The target is a hemerythrin-like domain-containing protein from an unclassified Streptomyces, possibly a single domain of it. Its site is a helical surface where hydrophobic side chains lie among charged and polar ones, and the binder is a nanobody. None of these binders was made or assayed; structures and outcomes alike are computed.

Target sequence: MGVRVTGCESHSDREVHPMTPTQDVVEMILEDHRTMEDLLRLMRSTEADRQGALHDFAHLMIAHGEAGRASVHPVLVSFEDAGTVEHVEAAHREAVKVLFALLHVERIGSAEWDWRLQQLASATARHTDAEERTLVNRVRESLSRRCREELGAGFARTEAELLTARCGSVANVHRMVHDAAPV

Starting nanobody: DVQLVESGGGLVQPGGSLRLSCAYSGSIDDILSVDWYRQAPGKERELVAGISVLSPDYADSTNYADSVKGRFTISRDSAKNTVYLQMNSLKPEDTAVYYCNAHDVNSRGTLDYWGQGTQVTVSS

Numbering runs sequentially along each chain, not by an antibody scheme. At the start, the binder's CDR1 loop meets target Lys97, Trp115 and Arg116, its framework also rests on Trp115, and CDR3 reaches target residues including Phe100, His104 and His178.

## Design 1

What does Asp30Met, in the binder's CDR1, do to the starting design?

It is predicted to be severely damaging, so the start remains the running best. Asp30 forms a salt bridge with target Lys97, and with methionine the binder cannot be placed reliably. Losing that charge pair may remove an anchor of the starting pose.

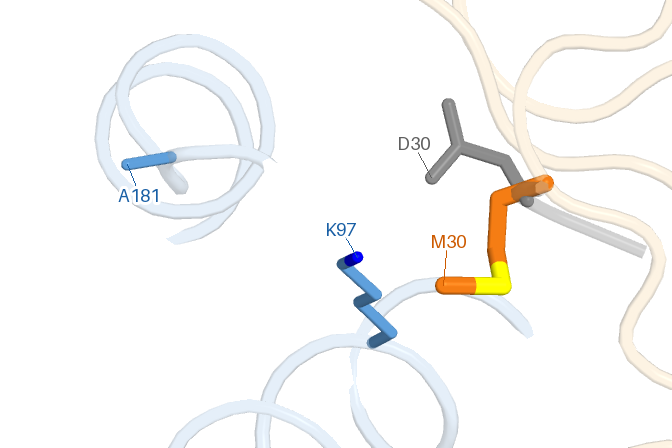
Asp30Met near target Lys97 and Ala181, with the old side chain gray, the new one orange and target residues blue. Dashes in these pictures mark polar contacts in a single prediction; a bond that most other predictions lack is treated as absent in the text.

## Design 2

How does the binder fare with Ser33Ala in CDR1 and Gly109Ala in CDR3?

It ranks far lower, and neither swap is kept. Ser33 lies against target Trp115 and hydrogen-bonds to Arg116, while Gly109 grazes target Phe100 and His174. The variant has no dependable pose. The missing hydroxyl or a less flexible CDR3 could be responsible.

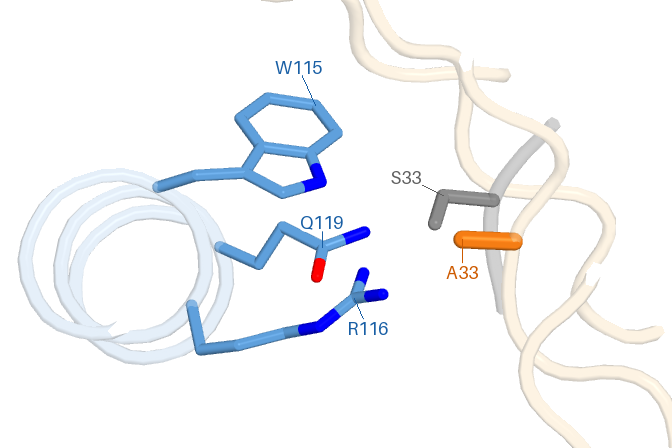
Ser33Ala beside target Trp115, Arg116 and Gln119.

## Design 3

What follows from Gly50Gln and Ser52Asn, both in the binder's CDR2?

The modelled interface deteriorates, and the start stays in place. Gln50 packs against target Trp115, which glycine only brushes, and Asn52 is as loosely engaged as serine. However, binder Asp35 loses its bonds to target Trp115 and Arg116, and binder Leu47 leaves target Ala111. Those losses may outweigh the added packing.

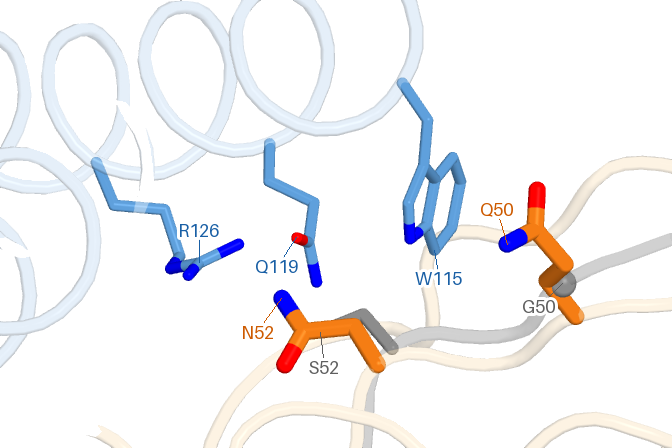
Gly50Gln and Ser52Asn with target Trp115, Gln119 and Arg126.

## Design 4

Where do Ser52Leu in CDR2 and Thr110Leu in CDR3 leave the binder?

It ranks higher and becomes the running best. Ser52 hardly reaches the target, whereas Leu52 sits against Val98 and Gln119. Leu110 keeps threonine's contacts with target Phe100 and His104 and adds Ala101. The pose shifts: binder Ser55 and Tyr58 gain hydrogen bonds to target Glu94 and His87 respectively, while binder Ser33 loses its hold on Trp115 and Arg116. Better hydrophobic coverage is a plausible cause, though neither swap can be credited alone.

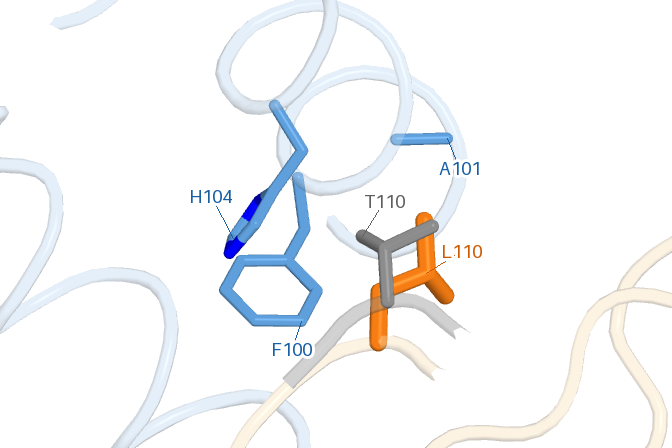
Thr110Leu with target Phe100, Ala101 and His104.

## Design 5

What is the effect of Ser33Arg in the binder's CDR1?

The design falls far below the running best and is dropped. Ser33 now only skims target Arg116, yet arginine in its place leaves no trustworthy pose. A long, positive side chain may crowd this spot and repel Arg116.

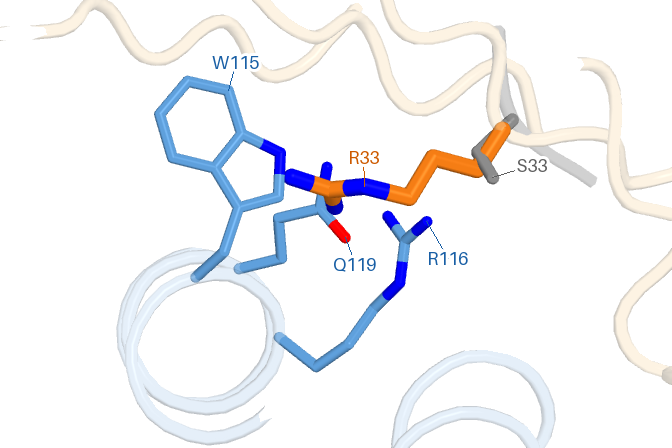
Ser33Arg laid onto the earlier design's pose, near target Trp115, Arg116 and Gln119.

## Design 6

How does Leu110Val, in the binder's CDR3, compare?

This swap is predicted to be advantageous and is carried forward. Valine gives up target Ala101 but still covers Phe100 and His104. Binder Leu32 gains packing with target Val98, and binder Ser33 and Asp35 gain hydrogen bonds to target Arg116 and Gln119 respectively. Some packing on target Ala91, Glu94 and Val177 is lost. The shorter side chain may let CDR1 settle closer.

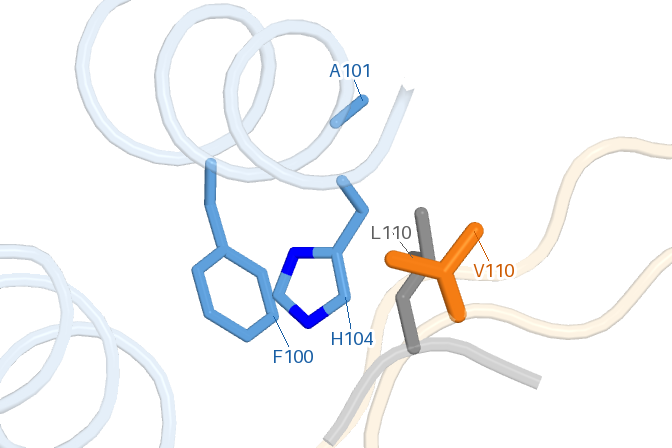
Leu110Val beside target Phe100, Ala101 and His104.

## Design 7

What happens with Leu52Trp in the binder's CDR2?

The modelled interface deteriorates sharply, so leucine stays. Tryptophan meets the same target residues, Val98 and Gln119. Although binder Val105 regains target Val177, binder Leu32 loses Val98, and Asp35 no longer hydrogen-bonds to target Trp115 or Gln119. The large ring probably pushes its neighbours out of position.

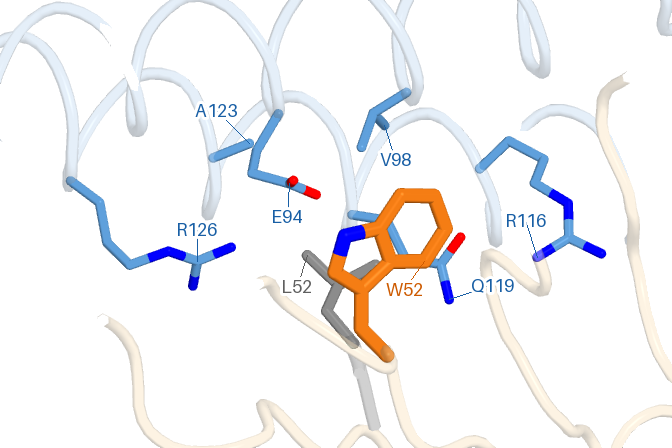
Leu52Trp among target Glu94, Val98, Gln119 and Arg126.

## Design 8

What does Tyr58His, further along the binder's CDR2, bring?

The modelled interface improves, giving a new running best. Tyrosine rests on target His87 and Arg126; histidine keeps Arg126 and hydrogen-bonds to Glu94. Binder Ser61 also bonds to Arg126, and Val105 reaches target Lys97. A compact polar ring may suit this charged patch.

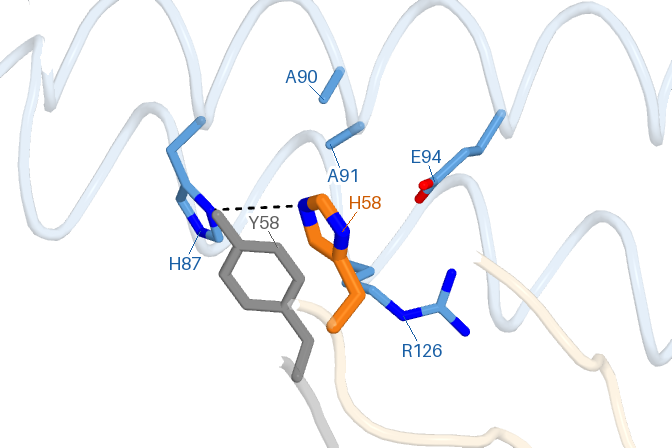
Tyr58His with target His87, Glu94 and Arg126.

## Design 9

How do His103Asp and Val105Phe work together in the binder's CDR3?

The pair is predicted to be strongly damaging and is discarded. Asp103 trades histidine's hydrogen bond and packing with target Arg116 for a salt bridge. Phe105 retains target Lys97 and Phe100 and adds Val177 and His178. Yet binder His58 loses its bond to target Glu94, and Ala59 and Ser61 lose theirs to target Arg126. The local gains seem to come at the expense of the site's other end.

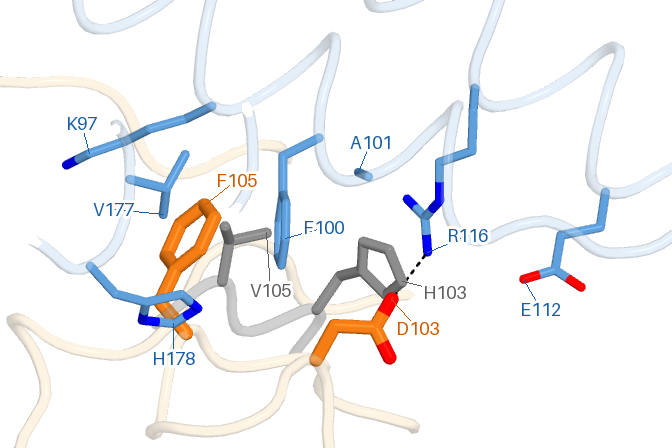
His103Asp and Val105Phe with target Lys97, Phe100, Arg116, Val177 and His178.

## Design 10

What comes of Ser33Phe in the binder's CDR1 with Arg108Thr in CDR3?

This design ranks much lower and is set aside. Phe33 replaces serine's hydrogen bond to target Arg116 with packing across Val98, Ala101, Arg116 and Gln119. Thr108 brushes target His174, where arginine has no stable partner. Binder Leu32 loses Val98, and His58 parts from target Glu94 and Arg126, suggesting that the ring displaces existing contacts.

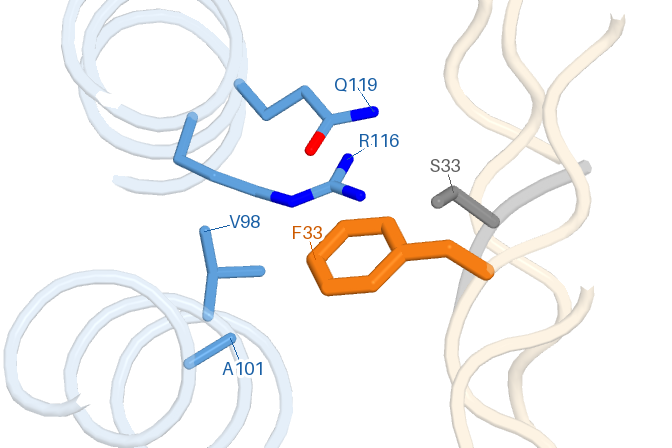
Ser33Phe among target Val98, Ala101, Arg116 and Gln119.

## Design 11

How does the binder respond to Leu52Ser in CDR2 and Ser107His in CDR3?

Its modelled interface deteriorates greatly, and the running best stands. Ser52 gives up leucine's packing on target Val98 and Gln119. His107 stays against target His178 but lacks the backbone hydrogen bond to His174. Some starting contacts return, including the bridge from binder Asp30 to target Lys97, while bonds to target Glu94 and Arg126 disappear. The binder may be slipping toward its original pose.

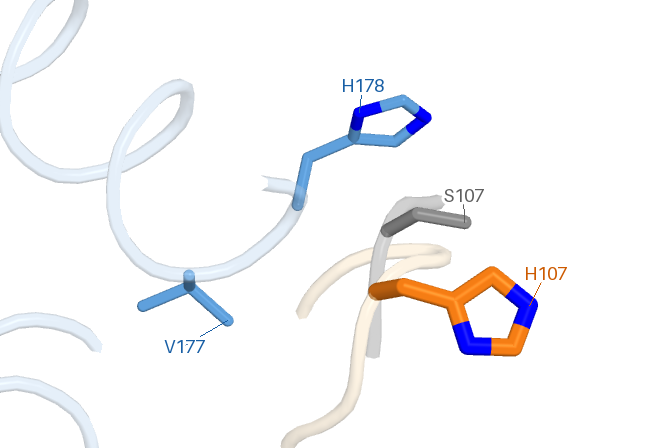
Ser107His near target Val177 and His178.

## Design 12

What do His58Tyr in CDR2 and His103Ala in CDR3 do to the binder?

They are predicted to be tolerated, ranking about level, and the running best is unchanged. Tyr58 lies on target Ala91 and Arg126 without histidine's bond to Glu94, and Ala103 all but loses target Arg116. New hydrogen bonds from binder Ser61 to target Ser122 and from binder Asn63 to target Gln119 may compensate.

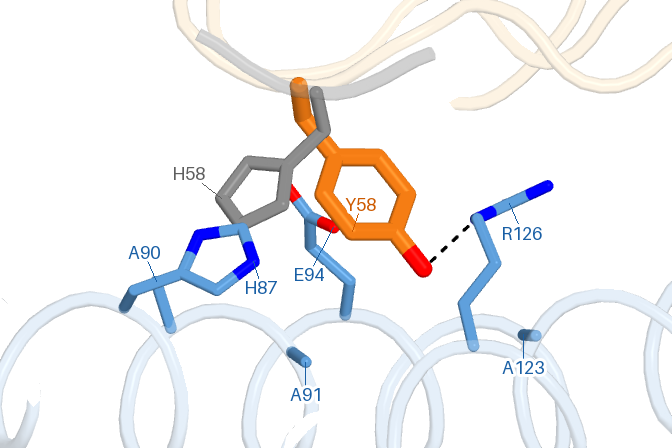
His58Tyr with target His87, Ala91, Glu94 and Arg126.

## Design 13

What results from Leu32Lys in the binder's CDR1 and Gly50Leu in CDR2?

The swaps are predicted to be highly damaging and are not adopted. Leu32 nestles against target Lys97 and Val98, and Gly50 lightly meets target Trp115. No reliable pose emerges for the variant, so repulsion from Lys97 and crowding at Trp115 are only possibilities.

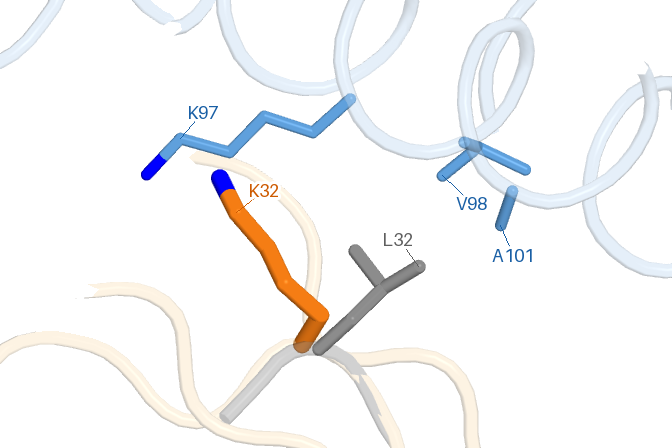
Leu32Lys laid onto the earlier design's pose, beside target Lys97, Val98 and Ala101.

## Design 14

Where does a binder with His58Tyr in CDR2 and Arg108Tyr in CDR3 rank?

It ranks far lower, and both swaps are left behind. Tyr58 exchanges the bond to target Glu94 for one to the His87 backbone, and lies against His87, Ala91 and Arg126. Tyr108, replacing an unengaged arginine, scarcely meets target His174. Binder Ser61 loses its bond to Arg126 and Ser107 its packing on target His178, but these changes do not readily explain so large a drop.

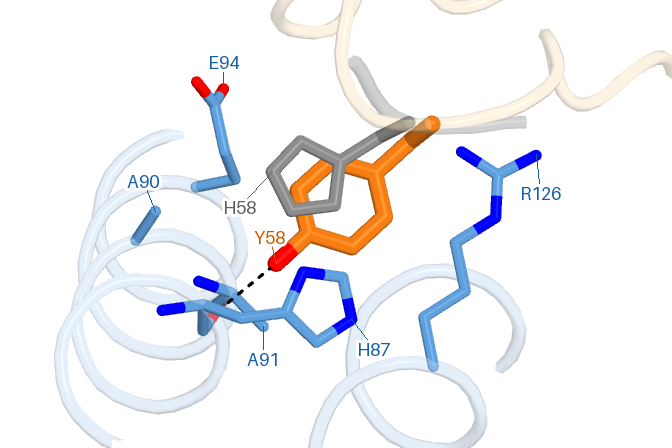
His58Tyr near target His87, Ala90, Ala91, Glu94 and Arg126.

## Design 15

What if His58Tyr is paired with Leu52Phe within the binder's CDR2?

The modelled interface deteriorates steeply, and neither is retained. Phe52 adds target Lys97 and Ala101 to leucine's contacts. Tyr58 spreads over target His87, Ala90, Ala91 and Glu94 but leaves Arg126, as does binder Ser61. The extra bulk may pull this loop away from Arg126.

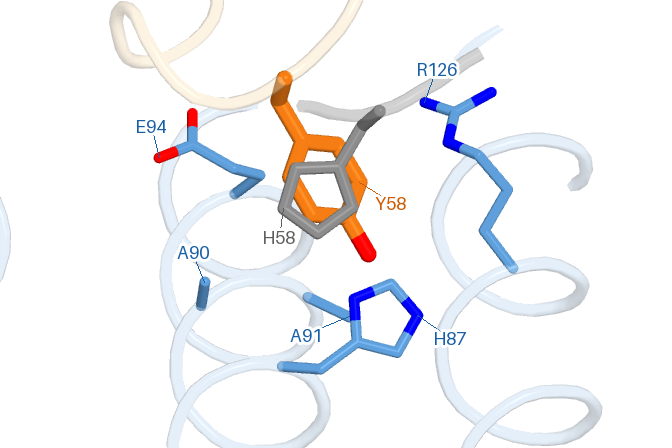
His58Tyr among target His87, Ala90, Ala91, Glu94 and Arg126.

## Design 16

How do Ile28Thr in CDR1 and Asp104Thr in CDR3 affect the binder?

They are predicted to be advantageous and join the running best. Neither position holds a lasting target contact before or after, and binder Ser61 loses its bond to target Arg126. The contacts do not explain the gain, though an effect on loop shape is possible.

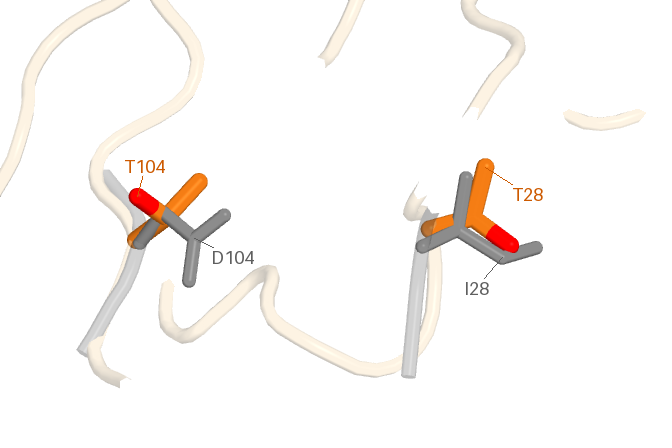
Ile28Thr and Asp104Thr, with no target residue close enough to be drawn.

## The resulting nanobody

Design 16 is the overall best, ranking far above the start with a confidently predicted interface. It carries Ile28Thr, Ser52Leu, Tyr58His, Asp104Thr and Thr110Val.

Final sequence: DVQLVESGGGLVQPGGSLRLSCAYSGSTDDILSVDWYRQAPGKERELVAGILVLSPDHADSTNYADSVKGRFTISRDSAKNTVYLQMNSLKPEDTAVYYCNAHTVNSRGVLDYWGQGTQVTVSS

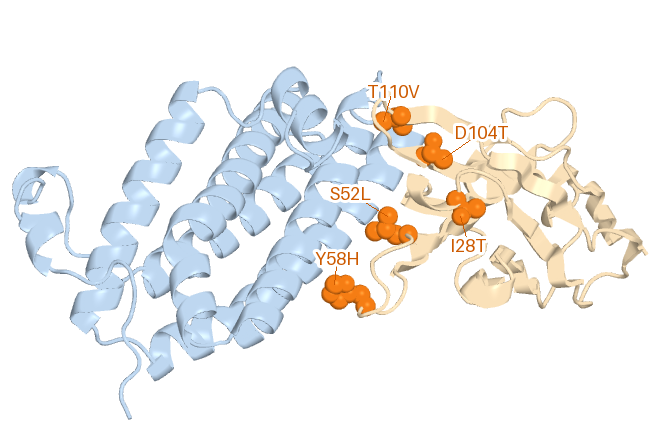
The whole final complex, with the target pale blue, the binder pale orange and side chains that differ from the start as orange spheres.

## What this target wants

The predictions favor moderately sized aliphatic side chains on the hydrophobic patches: binder Leu32 and Leu52 around target Val98, and binder Val105 and Val110 around target Phe100. At binder position 110 valine outranks leucine, and at 52 leucine far outranks tryptophan.

Around these, the favored design places polar partners. Binder Ser33, Asp35 and His103 engage target Arg116, although His103 can be replaced alongside His58Tyr. Asp35 also bonds to target Trp115, which framework Leu47 and Asn63 cover. At one end, binder Leu54, Ser55, His58 and Ala59 hold the region of target Glu94 and Arg126, with histidine preferred to tyrosine when swapped alone. At the other, binder Ser107 meets target His174 and His178. Threonines at binder positions 28 and 104 are favored as a pair.

The predictions argue against arginine at binder position 33, tryptophan at 52 and, in the starting pose, methionine in place of Asp30. Lysine at 32, larger residues at 50 and phenylalanine at 33, 52 or 105 also look unfavorable, though only from paired swaps. Above all, they discourage bulk that gains local packing at the cost of polar contacts elsewhere.